# Changing a nanobody against a Hydrogenobaculum protein

The target is a cytoplasmic protein from an unclassified Hydrogenobaculum, possibly just one domain of it. The binder is a nanobody (VHH) of 121 residues.

Target sequence: MDKKRIENIIFKVSEMLSDPSLDMEVCEEGANPPCVKVTYTTENGSKHQKTIDIMEELSDKSDDEIAKFIVFQTEQFMEEIDSVEYSGE

Starting design: QVQLVESGGGLVQAGGSLRLSCAASGFTDNNRMTYWYRQAPGKEREWVAAIVIASGRARYADSVKGRFTISRDNAKNTVYLQMNSLKPEDTAVYYCNVDYLLNPRGFDDYWGQGTQVTVSA

Predicted starting complex, target first:
């Protein structure tokens, strides 16, 4: 996956995830698989990071479909973090 | 069999309201996202809103923020789009779209047939 394609995908993600609690950055050039790093800052100021790999199985999907996959992974990550922070442990 | 059926479109005057529904069947859990898209004649399809079915977290395109509200009723497997303060620019076919993770290597992408919304001046 070349740099221009992943930049287009991240642009699509940013349109759907316009959220001040989220920061996204493309992994370093040459990363294998290609990936994005998501940083989620919760209301108490805690920062949590996840790396989302764009695996080869996704190579046949459109840029829109890959963008929606990243959105979905990000939403699941946020739900996981929120659930842990409000756990009744 | 997964099915998505949109309803609630129609003709409305500017400033009016409509509520669209997307009834889903054939999913085995709530691990999915539902999107509303729209397409006006001669334009590309554009994203309008999204909701995480499990949590209810909603997101909106800037052009509809404050006017549209997406919600879900998981007992009915239905997602709604409440459209208020409608403008002629909102005239489009509205599509329900679902992303559903089946396994760790991939996902399925489902689309409804669309419902027409027409906003007259």
């Amino acid at each position: 996956m070349d740099k221009k394609r992943i930049e287009n995908i991240i642009f699509k993600v940013s349109e759907m995830l316009s959220d001040p609690s989220l920061d996204m950055e493309v992994c370093e050039e040459g990363a294998n698989p290609p990936c994005v790093k998501v940083t989620y800052t919760t209301e108490n100021g805690s920062k949590h990071q996840k790396t989302i790999d764009i695996m080869e199985e996704l190579s046949d999907k459109s840029d829109d479909e890959i963008a929606k996959f990243i959105v979905f992974q990000t939403e699941q990550f946020m739900e996981e973090i929120d659930s842990v922070e409000y756990s009744g442990e | 069999q997964v099915q998505l059926v949109e309803s609630g479109g129609g003709l409305v005057q500017a400033g009016g309201s409509l509520r669209l529904s997307c009834a889903a069947s054939g999913f085995t859990d709530n691990n999915r996202m539902t999107y509303w898209y729209r397409q006006a004649p001669g334009k590309e399809r554009e994203w309008v809103a999204a909701i995480v079915i499990a949590s209810g977290r909603a997101r909106y395109a800037d052009s509809v923020k404050g006017r549209f509200t997406i919600s879900r009723d998981n007992a009915k497997n239905t997602v709604y789009l409440q459209m208020n303060s409608l403008k002629p620019e909102d005239t489009a076919v509205y599509y329900c779209n679902v992303d559903y993770l089946l396994n760790p290597r991939g996902f399925d992408d489902y689309w409804g047939q669309g419902t027409q919304v027409t906003v007259s001046a």

Residues are numbered sequentially along each chain, not by an antibody scheme. All structures and outcomes here are computed, so experiments could tell a different story.

The starting design lies against a mostly helical surface. Its CDR1 reaches the target's K68, V71, F72, E75 and Q76, while the arginines of CDR2 face the acidic D19, E75 and D82. CDR3 covers a stretch that includes the target's L58, K68, F69 and F72, and framework residue W47 rests on the target's E15 and M16.

Each round makes one change to the template, meaning the best design so far.

## Round 1: Y to L at position 35

Problem: What happens when leucine replaces this CDR1 tyrosine?

Solution: The variant ranks far worse, and the template stays. Y35 lies against the target's K68, whereas the leucine variant has no reliable modelled placement. Leucine is hydrophobic but lacks the flat ring and hydroxyl, either of which may matter here.

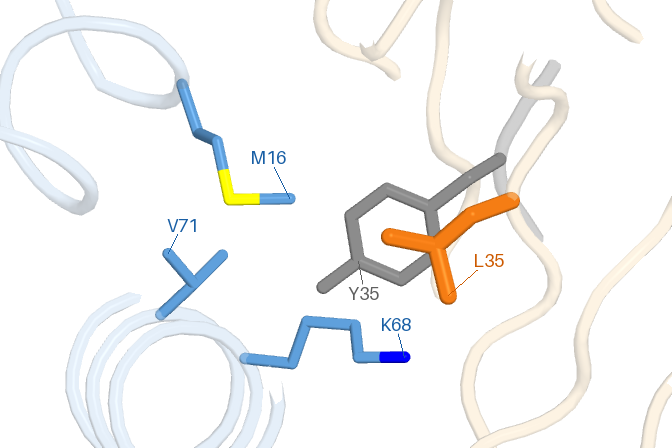
Y to L at position 35 beside the target's M16, K68 and V71, with the old side chain gray, the new one orange and target residues blue. These views use one predicted model apiece and draw its polar contacts as dashes; a bond that most other predictions lack is treated as absent in the text.

## Round 2: P to S at position 104

Problem: How does the design respond to serine in place of this CDR3 proline?

Solution: Predicted affinity rises, and S104 joins the template. The proline makes no consistent contact, and serine only grazes the target's F69 and Q73. Such light contact explains little, but removing proline's backbone constraint may let the loop settle more comfortably.

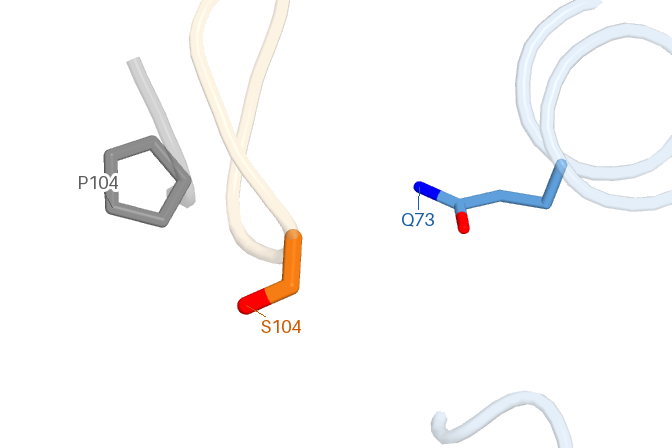
P to S at position 104, with the target's Q73.

## Round 3: R to T at position 57

Problem: What does a small, neutral side chain do at this CDR2 position?

Solution: It is predicted to weaken binding greatly, so arginine stays. In the current template, R57 forms salt bridges with the target's E75, E79 and D82. With threonine, the modelled docking becomes uncertain, probably because it has neither the reach nor the charge to serve this acidic cluster.

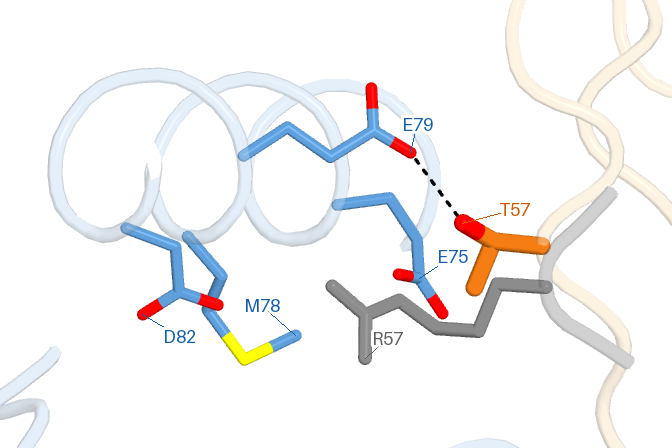
R to T at position 57, with the target's E75, M78, E79 and D82.

## Round 4: Y to M at position 35

Problem: How does flexible methionine compare with tyrosine in CDR1?

Solution: It makes a far poorer predicted binder and is dropped. Methionine still lies against the target's K68. Nearby, the binder's M33 loses contact with the target's E75, while its R57 and R59 gain packing there. Touching K68 is apparently not enough, and the ring may also help position its neighbours.

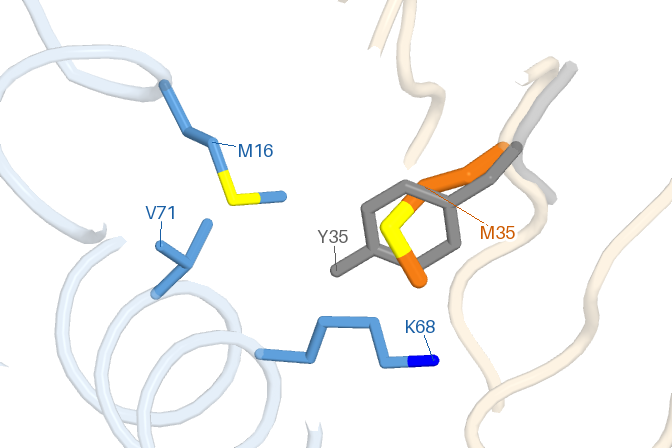
Y to M at position 35, with the target's M16, K68 and V71.

## Round 5: V to P at position 52

Problem: What follows when proline enters CDR2 here?

Solution: The design underperforms badly in silico, and valine remains. Either residue rests on the target's E75. With proline, the binder's M33 leaves the target's V71 and its D99 gains contact with F72. These shifts hardly account for so large a loss; proline may distort the backbone that supports CDR2.

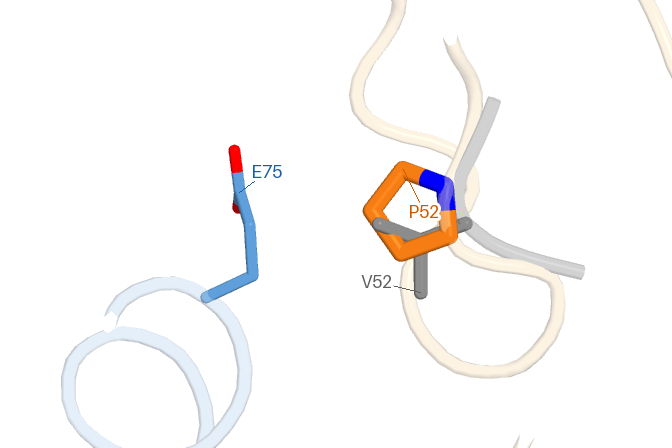
V to P at position 52, with the target's E75.

## Round 6: Y to A at position 35

Problem: What is the effect of trimming this CDR1 side chain to a methyl group?

Solution: Predicted affinity falls sharply, and the template is unchanged. The tyrosine's contact with the target's K68 gives way to a complex with no dependable arrangement. Alanine probably leaves a gap where the ring sits.

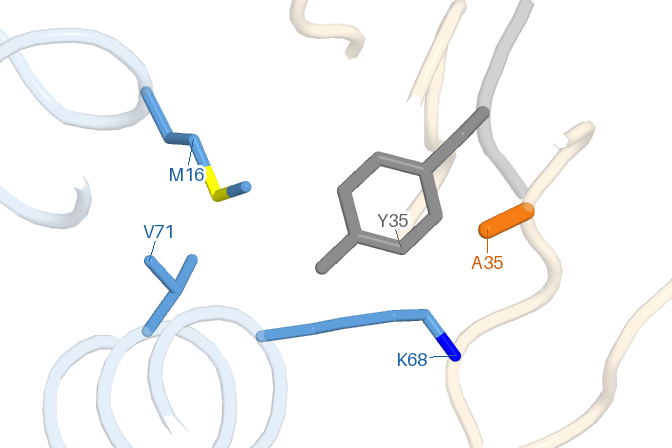
Y to A at position 35, with the target's M16, K68 and V71.

## Round 7: M to V at position 33

Problem: How does a shorter, branched hydrophobic residue fare in this part of CDR1?

Solution: It ranks much worse, so methionine is kept. M33 nestles against the target's V71, F72 and E75, but the valine variant cannot be placed with confidence. Methionine's length and flexibility likely let it reach a surface that valine cannot.

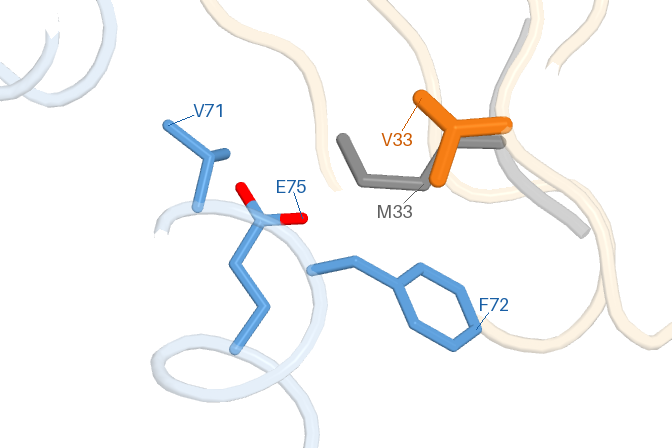
M to V at position 33, with the target's V71, F72 and E75.

## Round 8: R to Y at position 59

Problem: What happens when tyrosine takes over from this CDR2 arginine?

Solution: The result is a poorer predicted binder, and R59 stays. Arginine lies against the target's L17 and forms salt bridges with D19 and E75. Tyrosine keeps the L17 contact and both packs against and hydrogen-bonds to E75. That neutral interaction seems to replace the charge pairing only in part.

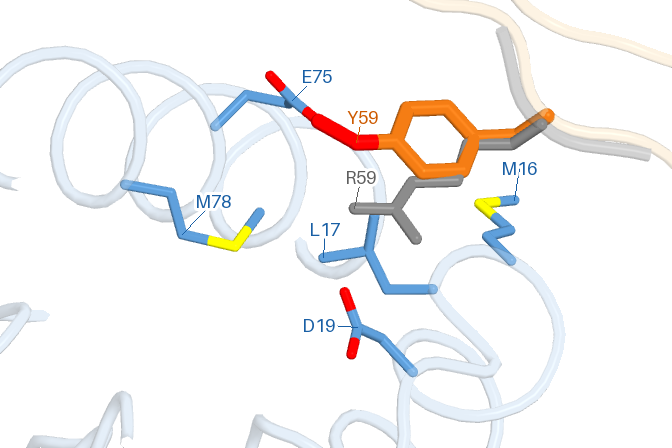
R to Y at position 59, with the target's M16, L17, D19, E75 and M78.

## Round 9: R to P at position 59

Problem: How does proline do at the same CDR2 position?

Solution: It underperforms by a wide margin in silico and is discarded. Where arginine engages the target's L17, D19 and E75, proline leaves the binder without a convincing fit. It removes the positive charge and may also disturb the local backbone.

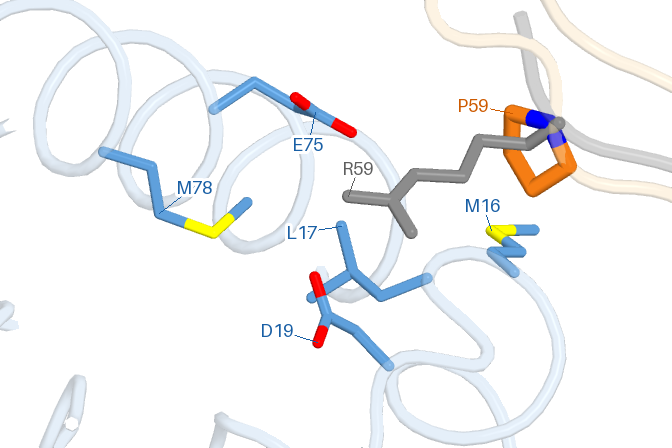
R to P at position 59, with the target's M16, L17, D19, E75 and M78.

## Round 10: F to I at position 107

Problem: What comes of exchanging this CDR3 ring for an aliphatic side chain?

Solution: The ranking is about the same, and the template keeps phenylalanine. F107 covers the target's L58, E65 and F69, while isoleucine retains only F69. Hydrophobic contact with F69 may be sufficient, with the wider coverage adding little.

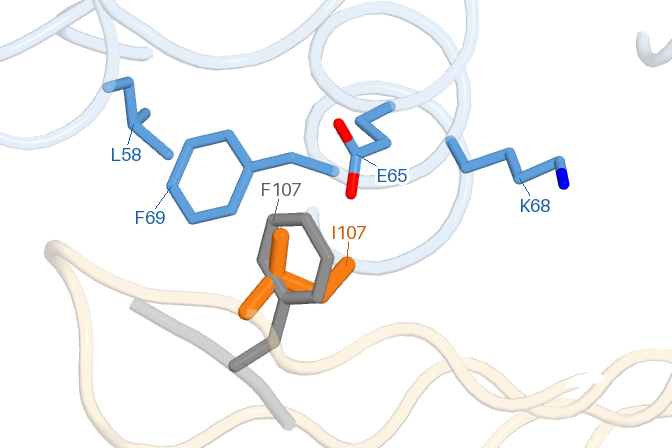
F to I at position 107, with the target's L58, E65, K68 and F69.

## Round 11: Y to R at position 35

Problem: What does a long, positive side chain do at this CDR1 site?

Solution: It is predicted to weaken binding severely and is not adopted. Tyrosine's packing on the target's K68 is replaced by an uncertain docking. Repulsion from the lysine could contribute, but neutral replacements also fare badly, which points to the loss of tyrosine itself.

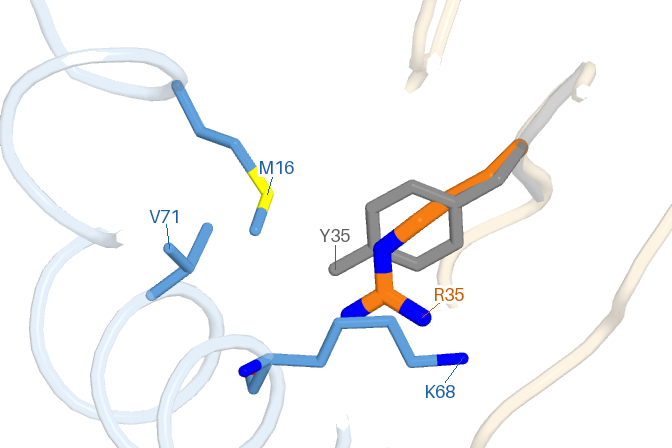
Y to R at position 35, with the variant laid onto the earlier design's pose beside the target's M16, K68 and V71.

## Round 12: Y to E at position 35

Problem: And what does a negative side chain do there?

Solution: This variant ranks far worse, so Y35 stays. Glutamate could in principle pair with the target's K68, which the tyrosine lies against, yet no trustworthy complex emerges. Opposite charge does not appear to make up for tyrosine's shape and packing.

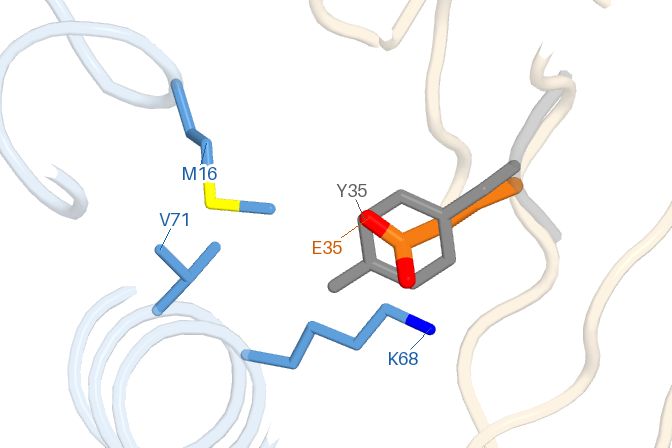
Y to E at position 35, with the target's M16, K68 and V71.

## Round 13: R to K at position 105

Problem: How does swapping one positive residue for another affect CDR3?

Solution: Predicted affinity is essentially unchanged, and arginine remains. R105 forms a salt bridge with the target's E57, whereas lysine rests on the target's M55 instead. The salt bridge may contribute little, or the new packing may offset its loss.

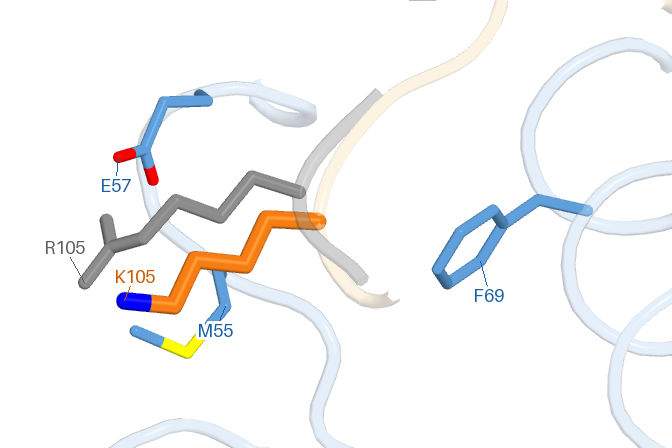
R to K at position 105, with the target's M55, E57 and F69.

## Round 14: R to Y at position 105

Problem: What if this CDR3 position carries an uncharged ring?

Solution: The design performs about equally in silico, and the template stands. Tyrosine also trades the salt bridge with the target's E57 for contact with M55, and the binder's Y35 gains contact with the target's M16. Position 105 therefore seems not to need a positive charge.

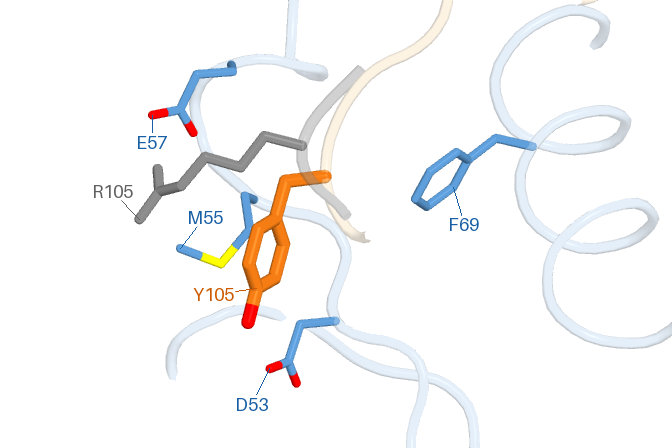
R to Y at position 105, with the target's D53, M55, E57 and F69.

## Round 15: R to I at position 59

Problem: How does a branched hydrophobic residue perform at this CDR2 site?

Solution: Predicted affinity drops steeply, and arginine is retained. Isoleucine lies against the target's M16 and L17 but gives up the salt bridges to D19 and E75, and the binder's M33 also loses E75. Unlike tyrosine, it cannot hydrogen-bond to E75, which may explain its larger penalty.

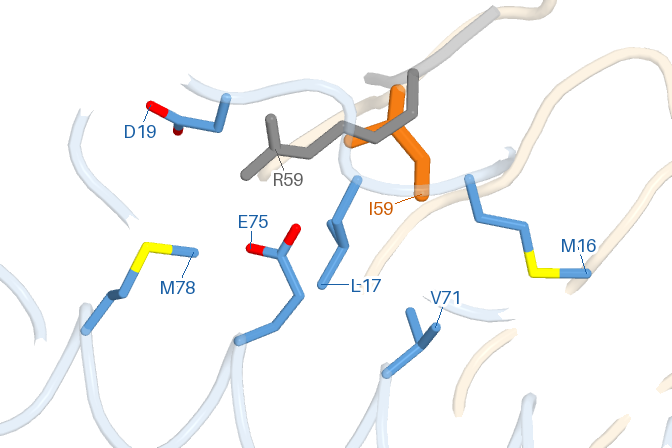
R to I at position 59, with the target's M16, L17, D19, V71, E75 and M78.

## Round 16: R to H at position 57

Problem: What happens with histidine at this CDR2 position?

Solution: It gives a much poorer predicted binder and is set aside. Arginine's salt bridges with the target's E75, E79 and D82 shrink to a hydrogen bond with E75, although the binder's R59 gains packing on E75. Like threonine, histidine is shorter and mostly neutral, so it probably cannot satisfy the acidic cluster.

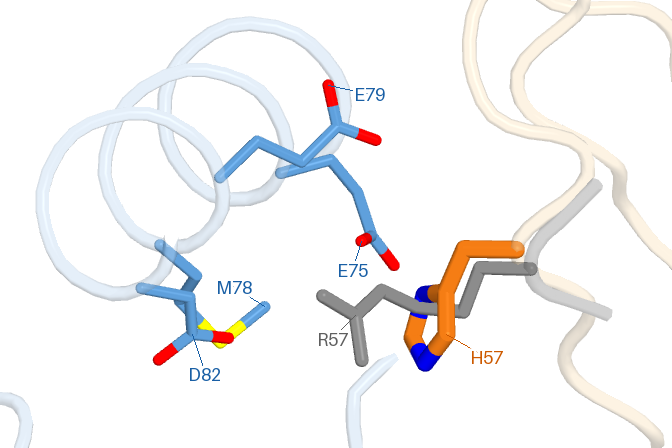
R to H at position 57, with the target's E75, M78, E79 and D82.

## Round 17: R to Y at position 32

Problem: What is the effect of tyrosine in place of this CDR1 arginine?

Solution: The variant outperforms the template in silico, and Y32 is carried forward. Old and new side chains alike only brush the target's F72, while the binder's Y35 gains contact with the target's M16. That gain also appears in round 14 without benefit, so the contacts leave the result unexplained. Tyrosine may help shape CDR1.

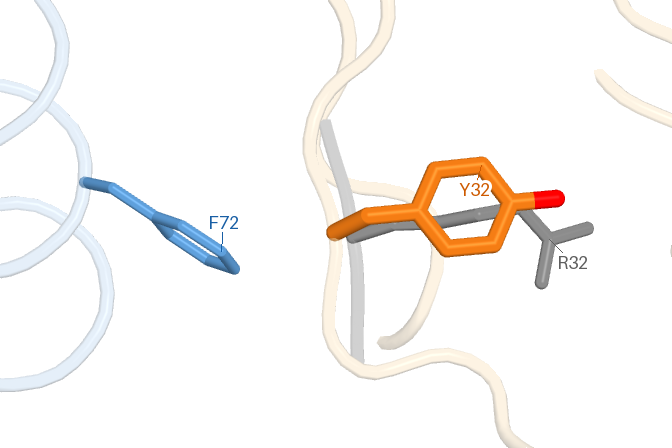
R to Y at position 32, with the target's F72.

## Round 18: L to F at position 101

Problem: How does a larger, aromatic side chain fare here in CDR3?

Solution: It ranks far worse, and leucine stays. Both residues sit on the target's F69 and F72. With phenylalanine, the binder's D99 gains packing and a salt bridge with the target's K68, but its Y35 loses the target's M16. The binder's R105 also moves from the target's M55, its contact in the current template, to E57. The ring may be too bulky, nudging the interface out of position.

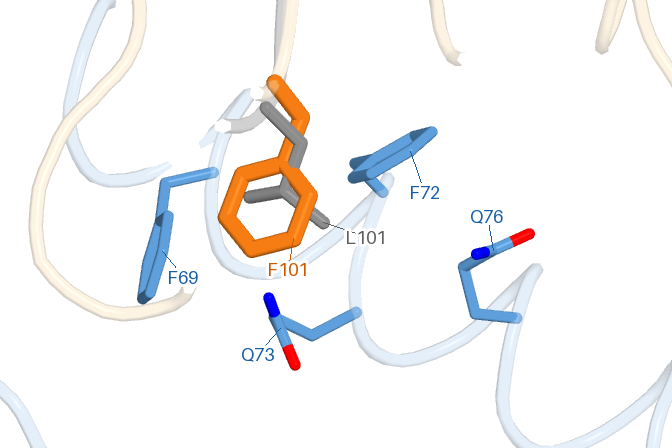
L to F at position 101, with the target's F69, F72, Q73 and Q76.

## Round 19: D to L at position 99

Problem: What follows when leucine replaces this CDR3 aspartate?

Solution: The change is predicted to strengthen binding, and L99 enters the template. Although D99 pairs with the target's K68 in the starting design, it now makes only glancing contact with K68, F69 and F72. Leucine packs against all of them. The binder's Y35 also gains a hydrogen bond to the K68 backbone, and its L101 reaches the target's Q73. A nonpolar residue likely suits the aromatic rings and lysine's hydrocarbon stem better than a charge does.

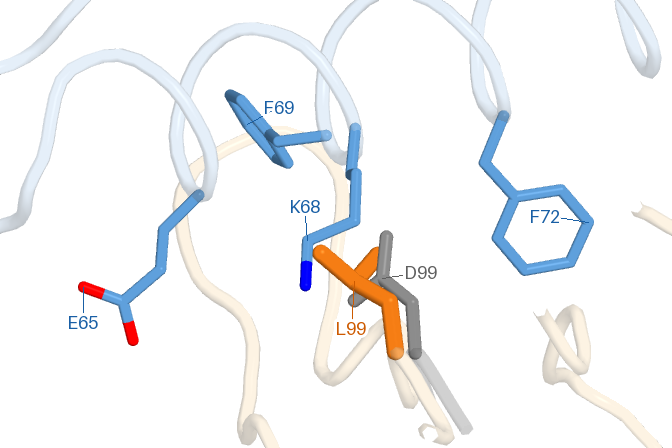
D to L at position 99, with the target's E65, K68, F69 and F72.

## The resulting design

The best design combines P to S at position 104, R to Y at position 32 and D to L at position 99. It ranks far better than the start, and its interface is predicted with confidence.

Final sequence: QVQLVESGGGLVQAGGSLRLSCAASGFTDNNYMTYWYRQAPGKEREWVAAIVIASGRARYADSVKGRFTISRDNAKNTVYLQMNSLKPEDTAVYYCNVLYLLNSRGFDDYWGQGTQVTVSA

In this model, the backbone of the binder's S104 hydrogen-bonds to the target's Q73, and its R57 pairs with the target's D19 and E75. The binder's N97 and D109 supply polar partners for the target's K68, though D109 also sits close to the target's like-charged E65.

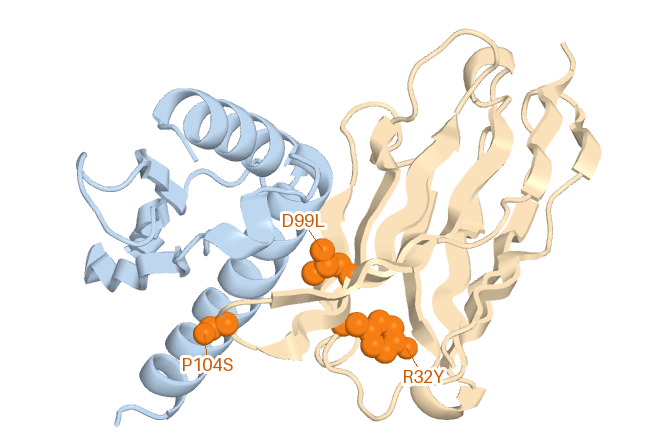
The whole final complex, with the target pale blue, the binder pale orange and the side chains that differ from the start as orange spheres.

## What this target wants from a binder

The predictions favor close, mostly nonpolar packing on the target's K68, F69, V71 and F72. On the binder, that means tyrosine at position 35, a long, flexible methionine at 33, and leucines at 99 and 101. They also favor arginines at binder positions 57 and 59, facing the target's acidic patch around D19 and E75.

Away from these anchors, serine at binder position 104 and tyrosine at 32 help, perhaps through loop shape. Position 105 tolerates arginine, lysine or tyrosine, and 107 accepts phenylalanine or isoleucine.

The predictions argue against replacing the binder's Y35, shortening M33, enlarging L101, removing the charge at 57 or 59, or putting proline at 52 or 59. A variant can keep its contacts, or even gain a salt bridge, and still be a much poorer predicted binder.